A binder that lies across both hydrocarbon and charge has to cover the nonpolar side chains without stranding the polar groups beside them. The site on bacterial diaminobutyrate--2-oxoglutarate transaminase posed this problem, with leucines, a methionine and an isoleucine set among charged side chains and exposed loop backbone. All structures and binding outcomes described here were computed, and none was measured.

The target sequence was: MAAGLATLRFIKEQELPERARLLGERLQHRLDALADRQDCIGDVRGLGLMVGVEIVDGREQPDRLGHIPASPRLAAQIQQECLKCGLILEVGGRHSSVIRFLPPLIITEEQVDEIIDRFSEAVQAAREALSC

The starting binder, a helical miniprotein of 73 residues, was: SRSYEELYEEIEDKVEEYADILSPEQKERLQEYYKYIGEEYFDAIEEGDEEAAAEALEEFLEILEDIIEEALS

The two are predicted to dock like this:
């Protein structure tokens, strides 16, 4: 009884709010790390698990405001490669270049990692397909 | 009124607190509403319309509360 009660209290106080925040932070952290390795990923902005990823033309230089041009062609190819591996992501934004992550509300750490692994493979495949 | 960030945080808290009592059918309905509201949220945020983003999340929070109430009854 005492051990069980302490475990339940600990899980309730520590896990629910921190776990949700940790999964969103994990998603964004993994996407930020991918952006460091893939110059076609510009901005990564998120609120918890609701994360937008801007796809840019990594061959272009930033403009005077520091913006690299959007690449809707590459974003569309990434979306196609995602679909081939079972990952359904929408594309949005004013230039049709923002990949929208909207994973299920009830999700596990393993599912977050799988989403990122598949996205990372899709980005690479899309770049190879378009030679960019 | 609450910011869209505060509304999302409340949504996260409620989902984590009550997910275990939702039936598979309730989770499926919740996910369908979430998909629709998520599209409205992204449209709003991408246009810089924080009030519209908050309205979308407030609508979702009401749906979530209704589904939770259904599960508790």
């Amino acid at each position: 009884m005492a051990a069980g009660l302490a475990t339940l209290r600990f899980i309730k106080e520590q896990e629910l709010p921190e776990r949700a925040r940790l999964l969103g932070e994990r998603l964004q952290h993994r996407l930020d790390a991918l952006a460091d390795r893939q110059d076609c990923i510009g901005d990564v902005r998120g609120l918890g698990l609701m994360v937008g990823v801007e796809i840019v033309d990594g061959r272009e230089q930033p403009d005077r405001l520091g913006h690299i041009p959007a690449s809707p062609r590459l974003a569309a190819q990434i979306q196609q490669e995602c679909l081939k591996c079972g990952l359904i992501l929408e594309v949005g934004g004013r230039h049709s270049s923002v990949i929208r992550f909207l994973p299920p509300l009830i999700i596990t750490e393993e599912q977050v990692d799988e989403i990122i692994d598949r996205f990372s493979e899709a980005v690479q495949a899309a770049r190879e397909a378009l030679s960019c | 009124s609450r910011s869209y960030e505060e509304l999302y945080e409340e949504i996260e808290d409620k989902v984590e607190e009550y997910a275990d009592i939702l039936s598979p059918e309730q989770k499926e309905r919740l996910q369908e509403y979430y998909k629709y509201i998520g599209e409205e949220y992204f449209d709003a945020i991408e246009e810089g319309d924080e009030e519209a983003a908050a309205e979308a999340l407030e609508e979702f929070l009401e749906i979530l509360e209704d589904i939770i109430e259904e599960a508790l009854s």

The first design combined K27G, E39Q and Y41H in the binder's second helix. Lys27 had rested against the target's Ile106, Glu39 beside its like-charged Glu90, and Tyr41 on its Leu47 and Met50. Per the model, binding moved sharply downward relative to the start. No reliable pose emerged, so contacts could not apportion the blame.

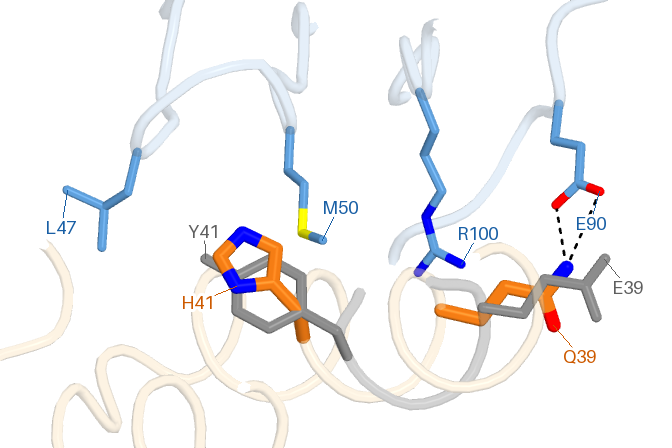
Binder swaps Y41H and E39Q, with old side chains gray and new ones orange, near the target's Leu47, Met50, Glu90 and Arg100 in blue. Dashes in these pictures mark polar contacts in a single prediction; a bond that most other predictions lack is treated as absent in the text.

The next design paired K27G with Y41Q, again replacing the start's contacts with target Ile106, Leu47 and Met50. The pair probably impaired binding severely, judging by the prediction, and the binder could not be placed with confidence. Glycine may have loosened the helix, while glutamine lacked tyrosine's broad packing face.

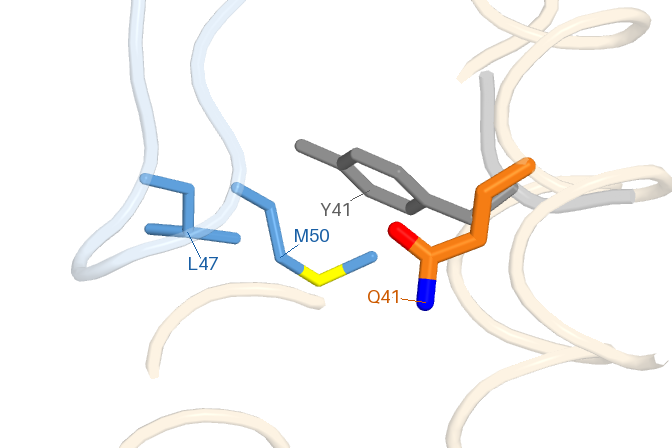
Binder swap Y41Q beside target Leu47 and Met50.

E5P changed a first-helix glutamate lying on target Leu47, and G38L enlarged a second-helix glycine that scarcely reached target Met50 and Leu102. My guess from the model was that these swaps greatly weakened binding. Pro5 kept the Leu47 contact and Leu38 settled against Met50 and Leu102, but binder Tyr34 lost those same partners and Tyr41 left Leu47. The leucine may have crowded its neighbours, and proline may have strained the helix.

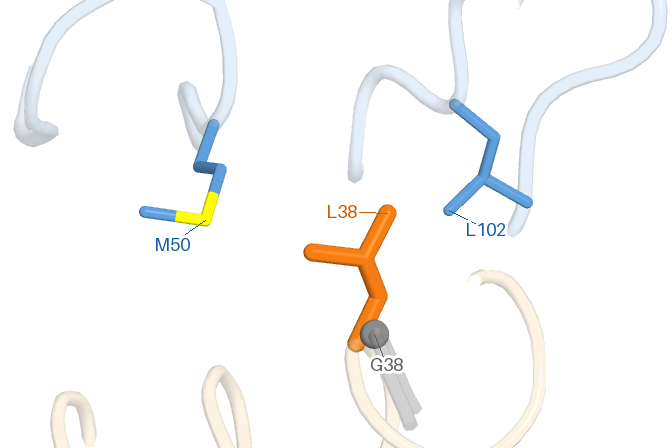
Binder swap G38L with target Met50 and Leu102.

Y34F removed the hydroxyl from a ring lying on target Met50, Leu102 and Leu105, while D43H replaced a salt-bridge partner of target Arg100. I'd call the pair neutral for predicted binding, and the start remained the running best. Phe34 preserved the ring's contacts, whereas His43 only grazed Arg100. Neither the hydroxyl nor that salt bridge seemed essential, although new packing by binder Lys35 and Leu57 may have compensated.

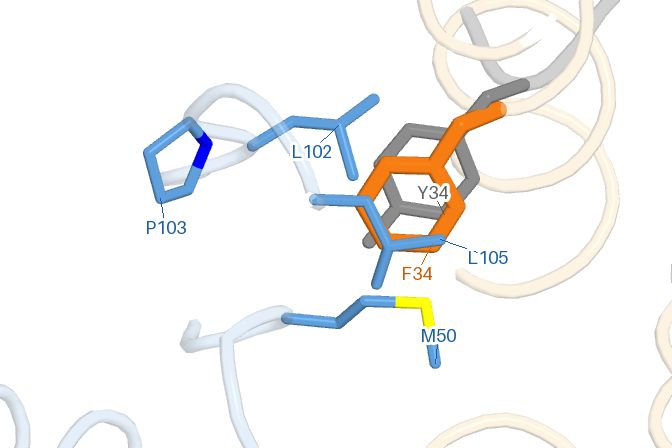
Binder swap Y34F among target Met50, Leu102, Pro103 and Leu105.

E5A, A19Q and E46N came together. Binder Glu5 had touched target Leu47, Ala19 had met Ile106, and Glu46 had both a hydrogen bond to the target's Gly93 backbone and a salt bridge to Arg100. Modelled binding fell far below the running best, with no dependable pose. Shorter, uncharged asparagine could not have kept the salt bridge, though either other swap might also have hurt.

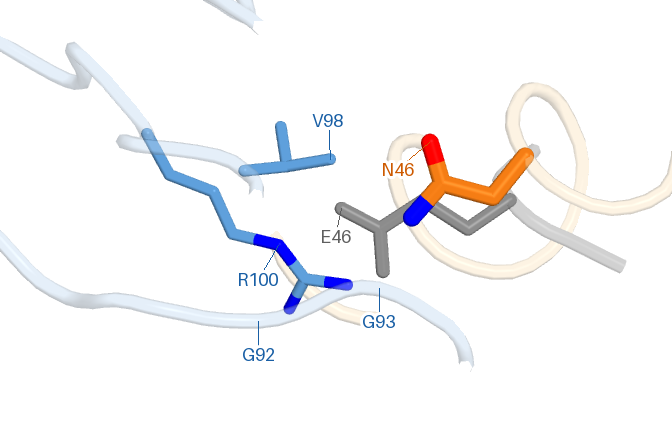
Binder swap E46N near target Gly92, Gly93, Val98 and Arg100.

Another design carried E16L, E39D and F42N. Glu16 had contacted target Leu16 and Ala20, Glu39 had adjoined Glu90, and Phe42 had nestled among the target's Met50, Val51, Arg100, Phe101 and Leu102. These swaps probably did great harm to binding as computed, and left no trustworthy pose. Trading a well-surrounded aromatic ring for a small amide was a plausible cause.

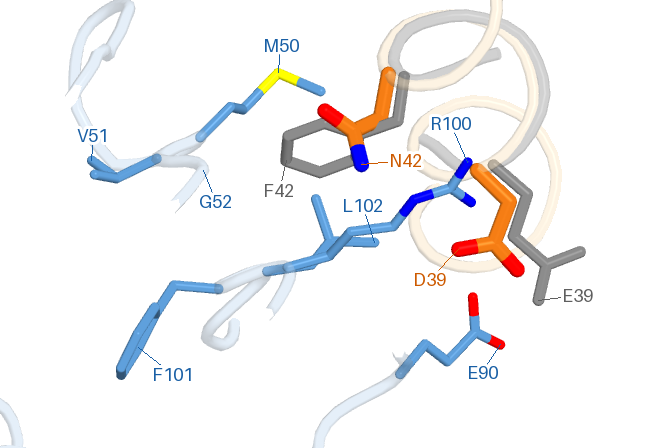
Binder swaps F42N and E39D with target residues including Met50, Glu90, Arg100 and Leu102.

K35V and E39N altered the second helix, where Lys35 had only brushed target Leu102 and Glu39 faced the negative charge of Glu90. My reading of the prediction was that binding strengthened, and this design became the running best. Val35 remained marginal, while Asn39 hydrogen-bonded to target Arg100. Exchanging repulsion for a hydrogen bond was the likeliest benefit, though the valine's share was not isolated.

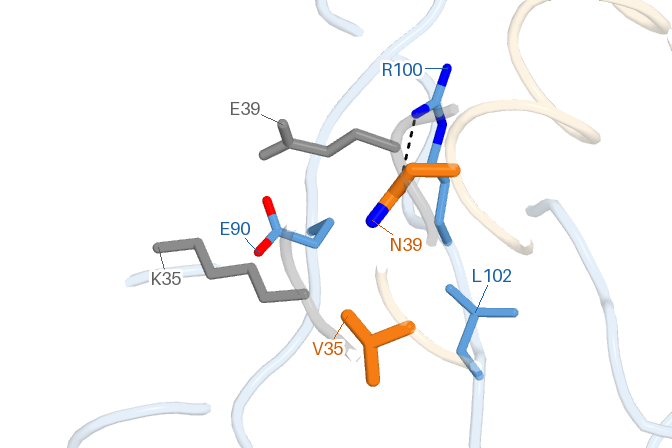
Binder swaps E39N and K35V beside target Glu90, Arg100 and Leu102.

On that new background, E5W, Q31Y and Y41Q replaced residues touching, respectively, target Leu47, Pro104, and Leu47 with Met50. I'd call the combination a heavy loser for predicted binding. There was no convincing pose to inspect, but removal of binder Tyr41 had again accompanied a collapse, this time with Lys27 intact.

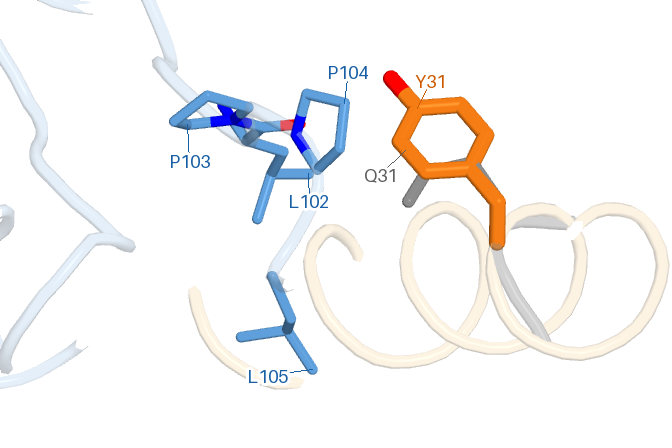
Binder swap Q31Y by the target loop from Leu102 to Leu105.

Y41I and F42L made neighbouring aromatics aliphatic. Tyr41 had covered target Leu47 and Met50, and Phe42 had met Met50, Val51, Arg100 and Leu102. Per the model, binding dropped steeply relative to the running best. Leu42 retained the ring's partners, but Ile41 reached only Met50, and binder Glu46 lost its hydrogen bond to target Gly93. Hydrophobicity alone apparently could not replace the size and flatness of the rings.

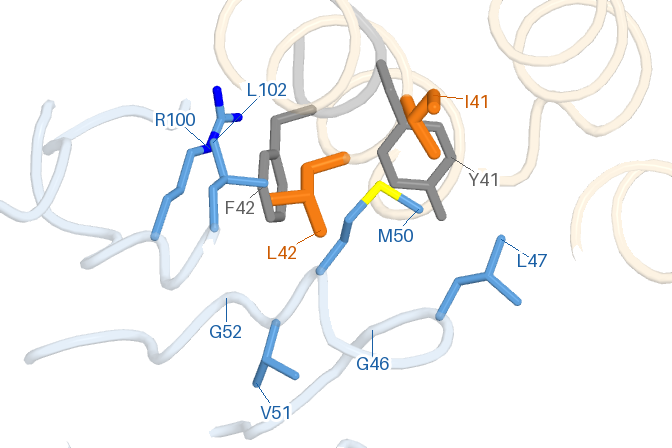
Binder swaps F42L and Y41I with target Leu47, Met50, Val51, Arg100 and Leu102.

F42L was next combined with E16F. In the running best, binder Glu16 formed a salt bridge with target Arg19, while Phe42 occupied its site by Met50 and Arg100. By the computation, the pair probably impaired binding badly, and the pose was unresolved. The shared swap cast suspicion on Leu42, although removing the charge pair may have added to the cost.

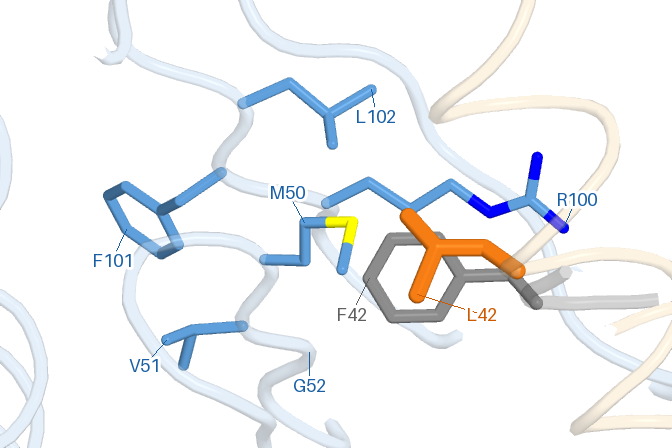
Binder swap F42L among target Met50, Val51, Gly52, Arg100, Phe101 and Leu102.

E9A and E12L took charges off the first helix. Glu9 had only skimmed target Arg21, and Glu12 had lain against Ala20 and Arg21. My guess, following the model, was that the swaps strengthened binding, and both were carried forward. The binder shifted, bringing Ala9 and Tyr8 onto target Leu16, and Leu12 onto Leu16, Pro17 and Ala20. This nonpolar patch presumably suited hydrocarbon better than carboxylates, which are costly to strip of water.

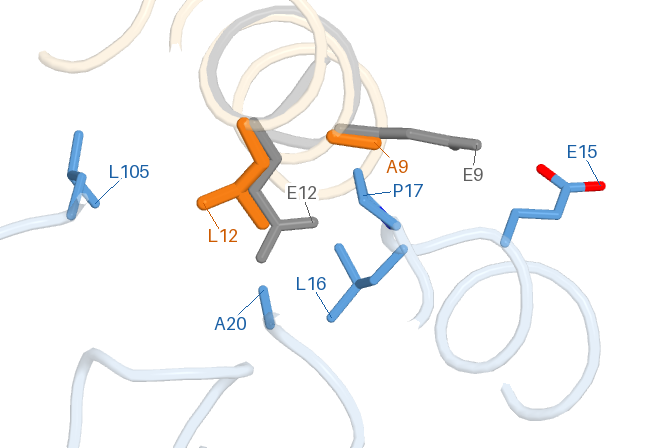
Binder swaps E12L and E9A near target Glu15, Leu16, Pro17, Ala20 and Leu105.

E5W was then paired with Q31L. Glu5 still touched target Leu47, while Gln31 lay on Pro104 and hydrogen-bonded to the target backbone at Leu102. I'd call this design a loser for predicted binding. Trp5 lay against target Lys12 and Glu15 instead, and Leu31 found no lasting partner. Leucine's inability to make the backbone hydrogen bond offered a reasonable explanation.

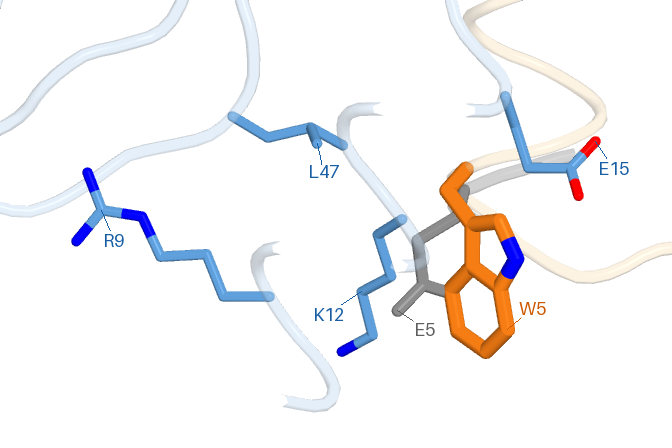
Binder swap E5W with target Arg9, Lys12, Glu15 and Leu47.

D13R, Y34N and F60L changed each of the binder's helices. Asp13 had hardly reached target Pro17, Tyr34 had covered Met50, Leu102 and Leu105, and Phe60 had touched Leu105. Modelled binding moved upward, making this the running best. Arg13 leaned on Pro17, Asn34 stayed against Leu105 and hydrogen-bonded to the target's Pro103 backbone, and Leu60 made no steady contact. The new interactions may have outweighed the lost aromatic packing, but the contacts did not settle why.

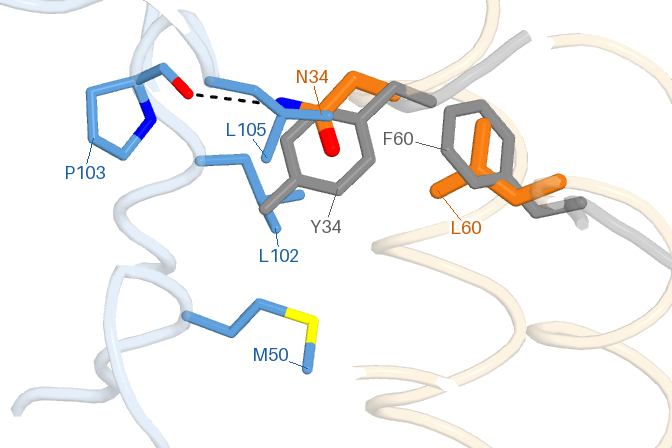
Binder swaps Y34N and F60L near target Met50, Leu102, Pro103 and Leu105.

E5W, A9Y and F42I followed. Glu5 had touched target Leu47, Ala9 had touched Leu16, and Phe42 had spanned Met50, Val51, Gly52, Arg100 and Leu102. The swaps probably impaired binding greatly, on the model's evidence. Trp5 merely grazed Leu47, Tyr9 reached Leu16 and Leu47, and Ile42 kept only Arg100. The branched isoleucine seemed to leave the ring's site underfilled, while Tyr9 may have displaced binder Tyr8 and Leu12 from target Leu16.

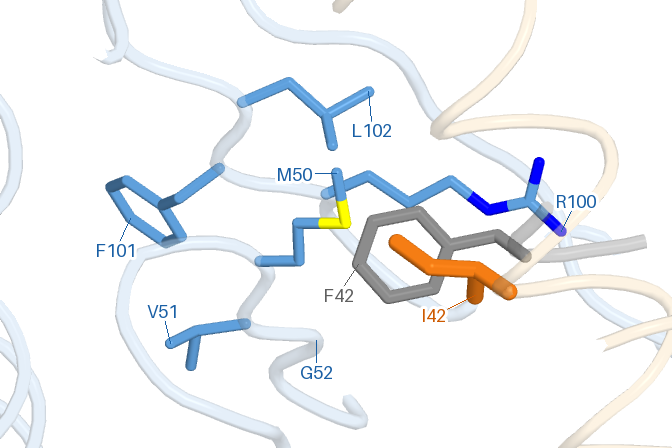
Binder swap F42I among target Met50, Val51, Gly52, Arg100, Phe101 and Leu102.

In the design with R13K, E16Q and N39L, the outgoing Arg13 had rested on target Pro17, Glu16 had brushed Pro17 and Arg19, and Asn39 had touched Glu90 and hydrogen-bonded to Arg100. My guess from the prediction was that binding stayed about the same, and the swaps were not kept. Lys13 lost steady contact, Gln16 bonded to the Arg19 backbone, and Leu39 lay against Glu90 and Leu102. Gains may have balanced losses, or absence of negative charge at binder position 39 may have mattered more than its hydrogen bond.

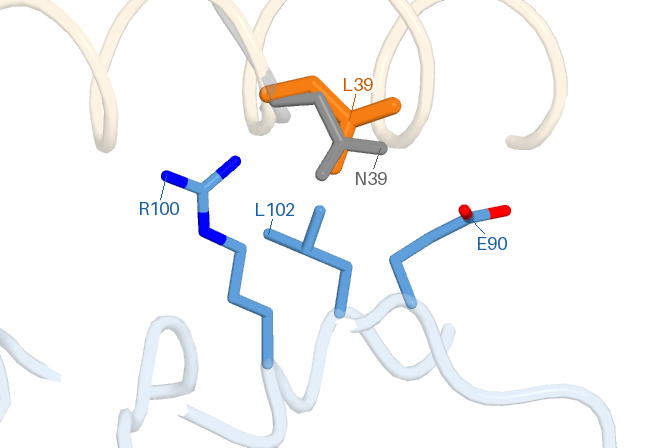
Binder swap N39L beside target Glu90, Arg100 and Leu102.

E5Y and N34I replaced the glutamate on target Leu47 and the asparagine that met target Pro103 and Leu105. I'd call the pair neutral for predicted binding, so the running best stood. Tyr5 reached target Lys12 and Glu15, and Ile34 kept Leu105 without the backbone hydrogen bond. That bond appeared dispensable, or was offset by gains such as a hydrogen bond from binder Tyr4 to target Lys12.

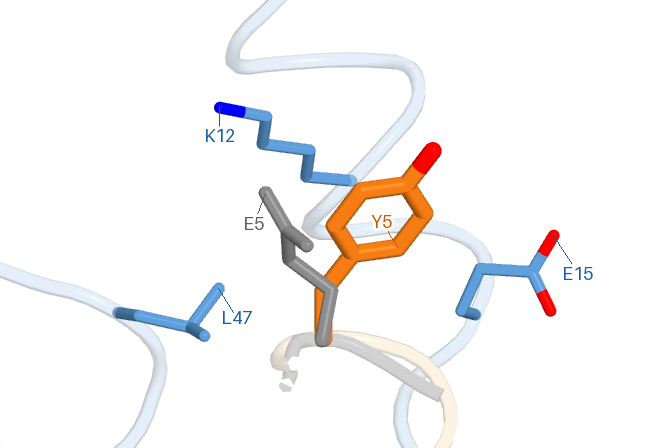
Binder swap E5Y near target Lys12, Glu15 and Leu47.

The best design overall therefore carried E9A, E12L, D13R, Y34N, K35V, E39N and F60L. It was predicted to bind far better than the start, through a confidently modelled interface.

Its sequence was: SRSYEELYAEILRKVEEYADILSPEQKERLQEYNVYIGNEYFDAIEEGDEEAAAEALEELLEILEDIIEEALS

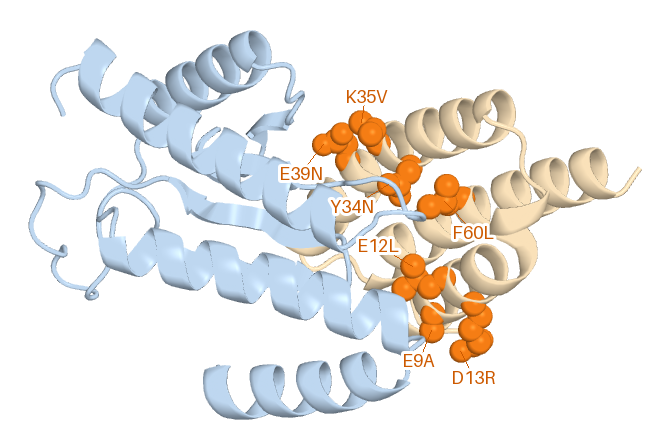
The whole final complex, with the target pale blue, the binder pale orange and side chains that differ from the start as orange spheres.

The predictions favored an aromatic centre on the binder's second helix, with Tyr41 on target Met50 and Phe42 among Met50, Val51, Gly52, Arg100 and Leu102. Every design that replaced either ring fared far worse, although no swap was tested alone. On the first helix, they favored a small Ala9 and a nonpolar Leu12 against the target's Leu16, Pro17 and Ala20 patch. Binder Tyr4 and Tyr8 covered target Leu47, while binder Val15, Ala19 and Lys27 gathered around target Ile106.

Around this packing, the predictions favored binder Gln31 bonded to the target's Leu102 backbone, Glu46 reaching target Gly93 and Arg100, and an uncharged residue at position 39 opposite target Glu90. Binder position 34 was permissive, accepting aromatic, amide or aliphatic side chains that all stayed against target Leu105. The choices to avoid, so far as grouped swaps could show, were nonaromatic residues at binder positions 41 and 42, loss of the polar contacts at 31 and 46, bulk at 9 or 38, and helix-weakening proline at 5 or glycine at 27.